A tyrosine stands on a loop of the target, a DUF4314 domain-containing protein from Fibrobacter, with a leucine and an isoleucine nearby. The binder, an antibody Fv, meets this patch and the polar surface beside it mostly through its heavy chain. All structures here are computed, and whether an edit helps or hurts binding is a prediction that no measurement has checked.

Target sequence: MEQGKFKVGDRIRIVRMDGEPEYSGREGVIDHVSPAYEPLGILEQLHGTWGGLAVQPERDEIEIIQQGE

Starting design: VH: EVQLEESGPELVKPGASVKISCKASGYNFTRHDINWLRQKPGQGLEWIGWVVVLSSSYNEKFKDKATLTADTSSSIVYMHLSSLTSDDNAVYFCTRFSQVNYLHYWGEGTLLTVSS VL: DILMTQTPLSLPVSLGDQASISCRSSQSLLDFDGDNQLEWYLQKPGQSPTLLIYKASNRASGVPDRFSGSGSGTDFTLKISRVEAEDLGVYYCFQNLKGPYTFGAGTKLEVK

The prefixes H: and L: mark the binder's heavy and light chains, each numbered sequentially; target residues have no prefix. Each design is built on and compared with the template, the best design so far.

## Design 1

Q: What do H:S98N in CDR-H3 and L:D33N in CDR-L1 do?

A: They are predicted to improve binding and enter the template. H:Asn98 only grazes Tyr23, like the serine. L:Asn33 gives up a salt bridge to Arg11 but removes a negative charge beside Glu27, a relief that may outweigh the loss.

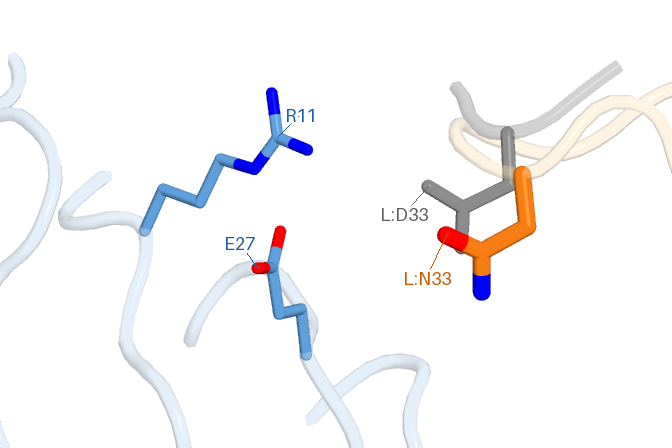
L:D33N, with the old side chain gray, the new one orange, and target residues Arg11 and Glu27 blue. In every panel, a dashed line is a polar contact in that particular model; the text counts only contacts that most of the models share.

## Design 2

Q: How does H:W50Y in CDR-H2 fare with L:F32I and L:N33M?

A: The design is expected to be a weaker binder and is dropped. H:Tyr50 still meets His47, L:Ile32 still meets Arg11, and both new light-chain residues lean on Glu27. Nonpolar groups may suit that acid poorly, and H:Ser55 also loses its hydrogen bond to Gln45.

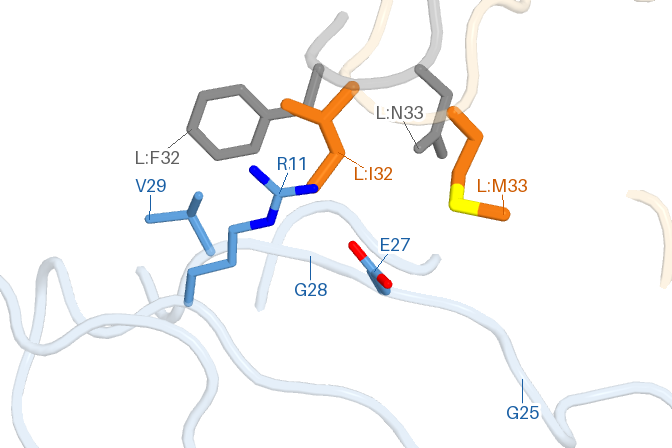
L:F32I and L:N33M near Arg11, Glu27 and Gly28.

## Design 3

Q: What follows from H:R31I in CDR-H1 and H:Q99I in CDR-H3?

A: They are predicted to impair binding, so the template stands. H:Ile31 keeps the backbone pairing with Ala54 but lacks arginine's salt bridge to Asp60 and contacts with Met17 and Gln56, a likely cost. H:Ile99 rests against Arg26 without the former backbone hydrogen bond.

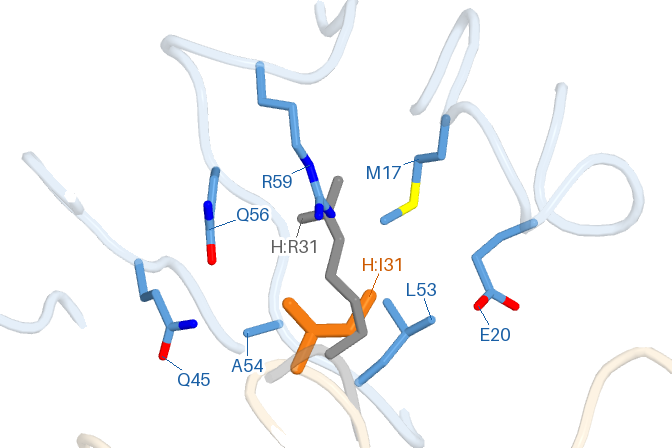
H:R31I near Met17, Ala54 and Gln56.

## Design 4

Q: What about H:S56N in CDR-H2 with L:F32S?

A: Predicted binding is about the same, and neither edit is kept. H:Asn56, like serine, bonds to His32 through its backbone. L:Ser32 loses most of the ring's contact with Arg11, which suggests that contact matters little.

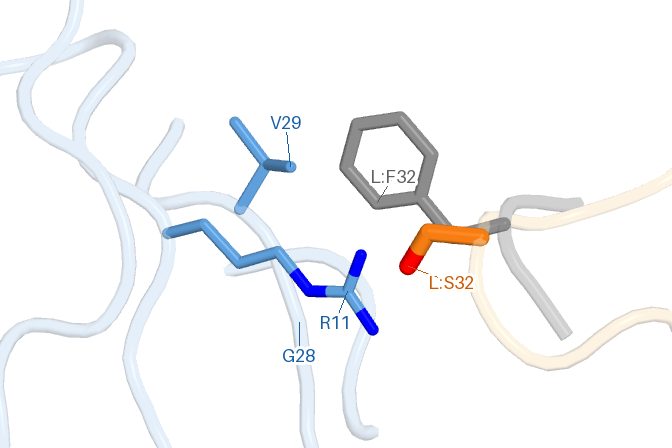
L:F32S near Arg11, Gly28 and Val29.

## Design 5

Q: What comes of the CDR-H1 edits H:H32R and H:D33T?

A: Binding is expected to be roughly unchanged, and the template stays. H:Arg32 replaces histidine's hydrogen bond to Glu20 with a salt bridge, while H:Thr33 loses aspartate's bond to His47. Gain and loss may cancel.

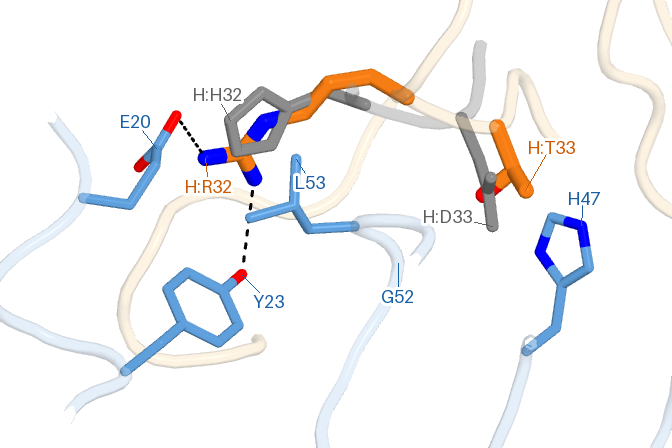
H:H32R and H:D33T near Glu20, Tyr23 and His47.

## Design 6

Q: How do H:N101D in CDR-H3 and L:F32V affect binding?

A: They are predicted to impair it and are discarded. H:Asp101, like asparagine, only skims the target, and L:Val32 has less contact with Arg11 than phenylalanine does. Since serine there seems tolerated, the contacts offer no clear explanation.

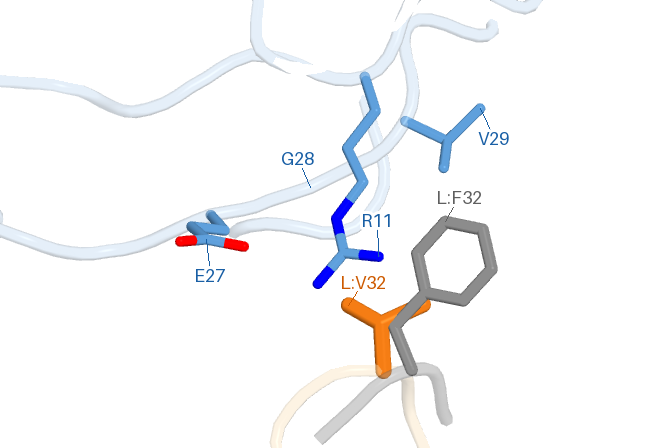
L:F32V near Arg11 and Gly28.

## Design 7

Q: What happens with H:D33E in CDR-H1 and H:S57V in CDR-H2?

A: This design is expected to be a stronger binder and becomes the template. H:Glu33 preserves the hydrogen bonds to His47 and Gly52. H:Val57 settles against His32 on a target strand, where serine has no lasting contact. That added packing may help, though neither edit is tested alone.

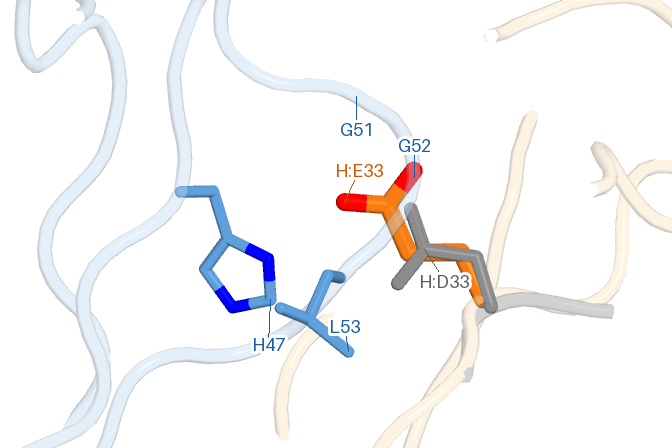
H:D33E near His47, Gly52 and Leu53.

## Design 8

Q: Where do H:H32I and H:V53W lead?

A: The design is expected to be a much weaker binder and is set aside. H:Ile32 still touches Leu53 but cannot make histidine's hydrogen bond to Glu20. H:Trp53 lies against Leu40 and Ile42 instead of Tyr37, perhaps because it is too bulky for valine's place.

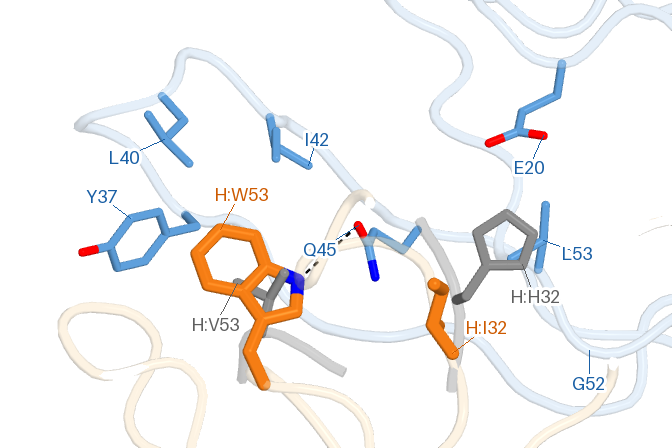
H:H32I and H:V53W near Glu20, Tyr37, Leu40 and Ile42.

## Design 9

Q: What if H:L54N in CDR-H2 joins H:Q99P and H:L103E in CDR-H3?

A: Together they are predicted to improve binding, and all are carried forward. H:Asn54 keeps leucine's contact with Tyr37 and adds hydrogen bonds to Gln45 and the Ala36 backbone, a plausible gain. H:Pro99 trades Glu22, Tyr23 and Arg26 for Gly51 and Gly52, while H:Asn98 and H:Val100 take up Glu22. H:Glu103, like the leucine it replaces, makes no stable contact.

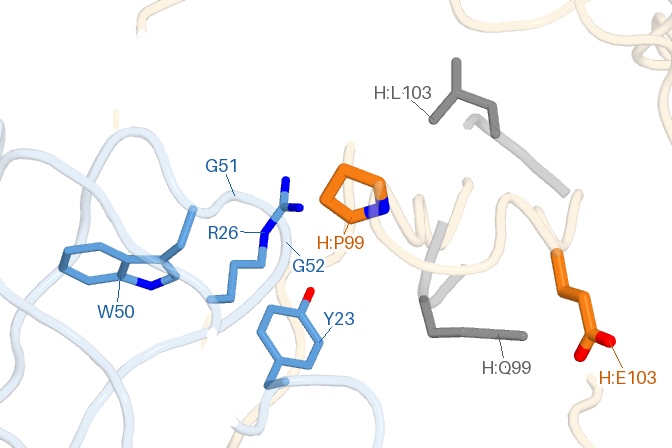
H:Q99P and H:L103E near Arg26, Gly51 and Gly52, with the old binder laid onto the new pose.

## Design 10

Q: What is the effect of H:R31S with H:N54H?

A: The pair is predicted to impair binding and is not kept. H:Ser31 bonds to Arg59 but forfeits Met17 and the Asp60 salt bridge. H:His54 bonds to the Pro35 backbone in place of Ala36 and Gln45. The new bonds apparently do not repay the losses.

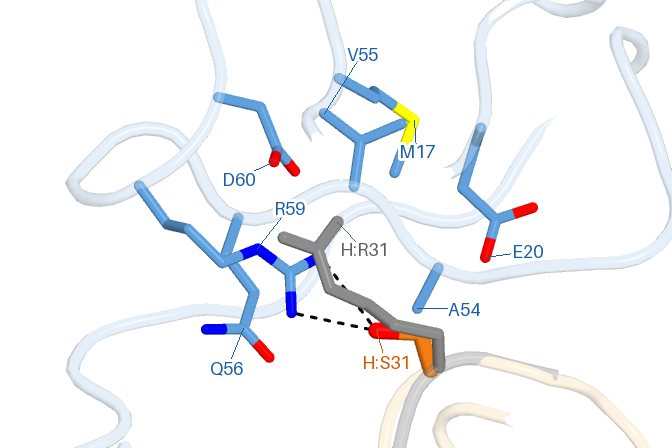
H:R31S near Met17, Arg59 and Asp60.

## Design 11

Q: How do the CDR-H2 edits H:V52I and H:V53S turn out?

A: They are predicted to impair binding greatly, and the template holds. H:Ile52 sits more closely against His47, but H:Ser53 loses valine's packing against Tyr37 and Ile42. A small polar group probably serves this hydrophobic patch badly.

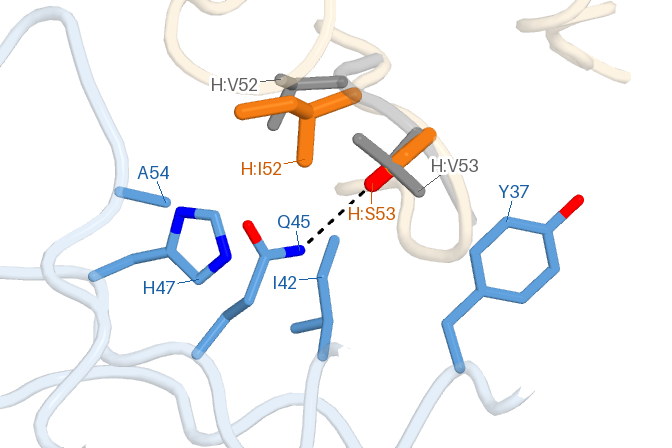
H:V53S and H:V52I near Tyr37, Ile42 and His47.

## Design 12

Q: What do H:V53I and H:N54L bring?

A: The result is expected to be a weaker binder and is dropped. Both residues still touch Tyr37, but H:Ile53 loses Ile42, and the nonpolar H:Leu54 cannot supply asparagine's hydrogen bonds to Ala36 and Gln45. Either loss could be responsible.

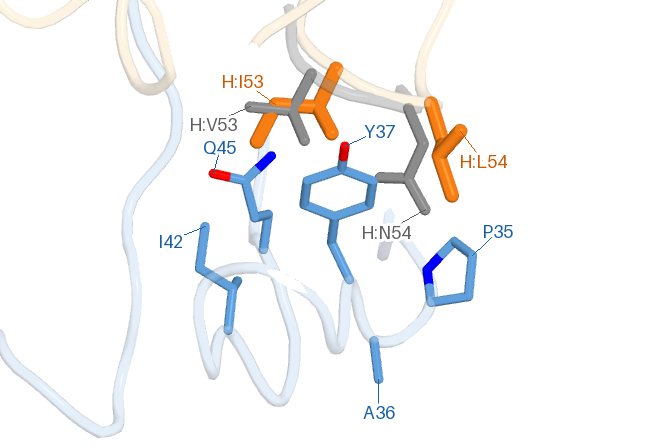
H:N54L and H:V53I near Ala36, Tyr37, Ile42 and Gln45.

## Design 13

Q: What about H:V52L with the CDR-L1 edits L:L30V and L:F32L?

A: Predicted binding hardly moves, so the template remains. H:Leu52 makes fuller contact with His47 and Ala54, L:Leu32 meets Gly28 instead of Arg11, and L:Val30 stays clear of the target. These shifts seem minor or offsetting.

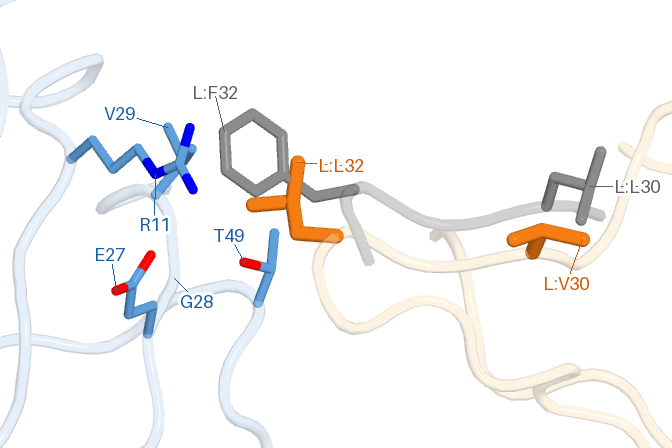
L:F32L and L:L30V near Arg11 and Gly28.

## Design 14

Q: How does H:N54L fare alongside H:V100L in CDR-H3?

A: The edits are predicted to impair binding and are discarded. H:Leu100 covers Glu22, Tyr23 and Arg26 as valine does. Likelier costs are the hydrogen bonds lost from H:Asn54 to Ala36 and Gln45, and from H:Asn98 to Glu22.

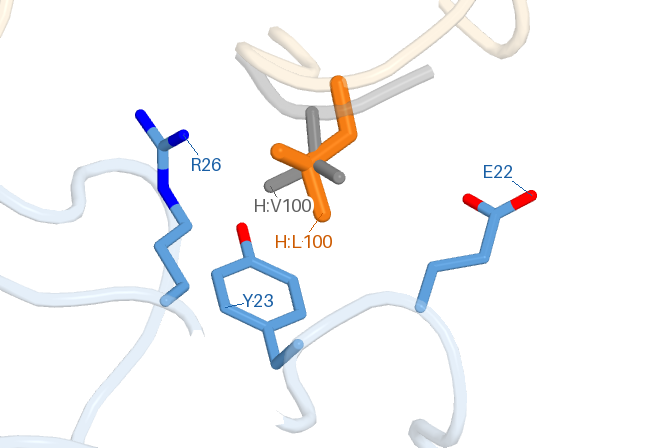
H:V100L near Glu22, Tyr23 and Arg26.

## Design 15

Q: What results from H:V52A, H:N54L and H:P99N?

A: This design is expected to be a far weaker binder and is set aside. H:Ala52 only brushes His47, and H:Leu54 exchanges hydrogen bonds for broader packing. H:Asn99 leaves Gly51 and Gly52 for a backbone bond to Arg26. CDR-H1 also loses packing against Met17, Glu20 and Leu53, so several losses may add up.

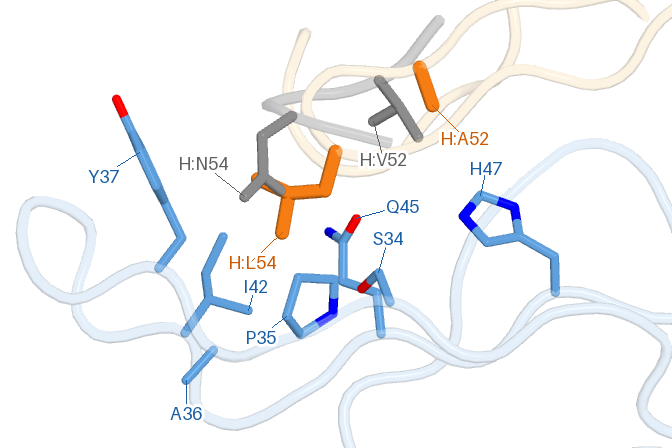
H:N54L and H:V52A near Tyr37, Gln45 and His47.

## The overall picture

Design 9 is the best overall and is expected to be a much stronger binder than the start. It carries H:D33E, H:L54N, H:S57V, H:S98N, H:Q99P, H:L103E and L:D33N.

Final design: VH: EVQLEESGPELVKPGASVKISCKASGYNFTRHEINWLRQKPGQGLEWIGWVVVNSSVYNEKFKDKATLTADTSSSIVYMHLSSLTSDDNAVYFCTRFNPVNYEHYWGEGTLLTVSS VL: DILMTQTPLSLPVSLGDQASISCRSSQSLLDFNGDNQLEWYLQKPGQSPTLLIYKASNRASGVPDRFSGSGSGTDFTLKISRVEAEDLGVYYCFQNLKGPYTFGAGTKLEVK

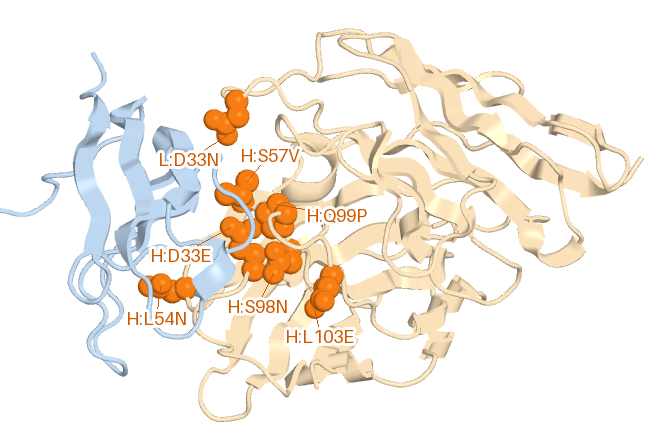
The whole final complex, with the target pale blue, the binder pale orange and side chains that differ from the start as orange spheres.

Because the edits come in groups, preferences at single positions are inferences. In CDR-H1, the predictions favor the long, positive H:Arg31 reaching Asp60, a polar partner for Glu20 such as H:His32, and H:Glu33 bonding to His47. In CDR-H2, they favor the compact, hydrophobic H:Val53 against Tyr37 and Ile42, the amide of H:Asn54 bonding to Ala36 and Gln45, and H:Val57 against His32. H:Pro99 over the target's glycines and a neutral, polar L:Asn33 near Glu27 accompany predicted gains, while L:Phe32 appears more replaceable.

The predictions argue against shortening H:Arg31, making H:His32 or H:Asn54 nonpolar, and replacing H:Val53 with a bulky or polar side chain.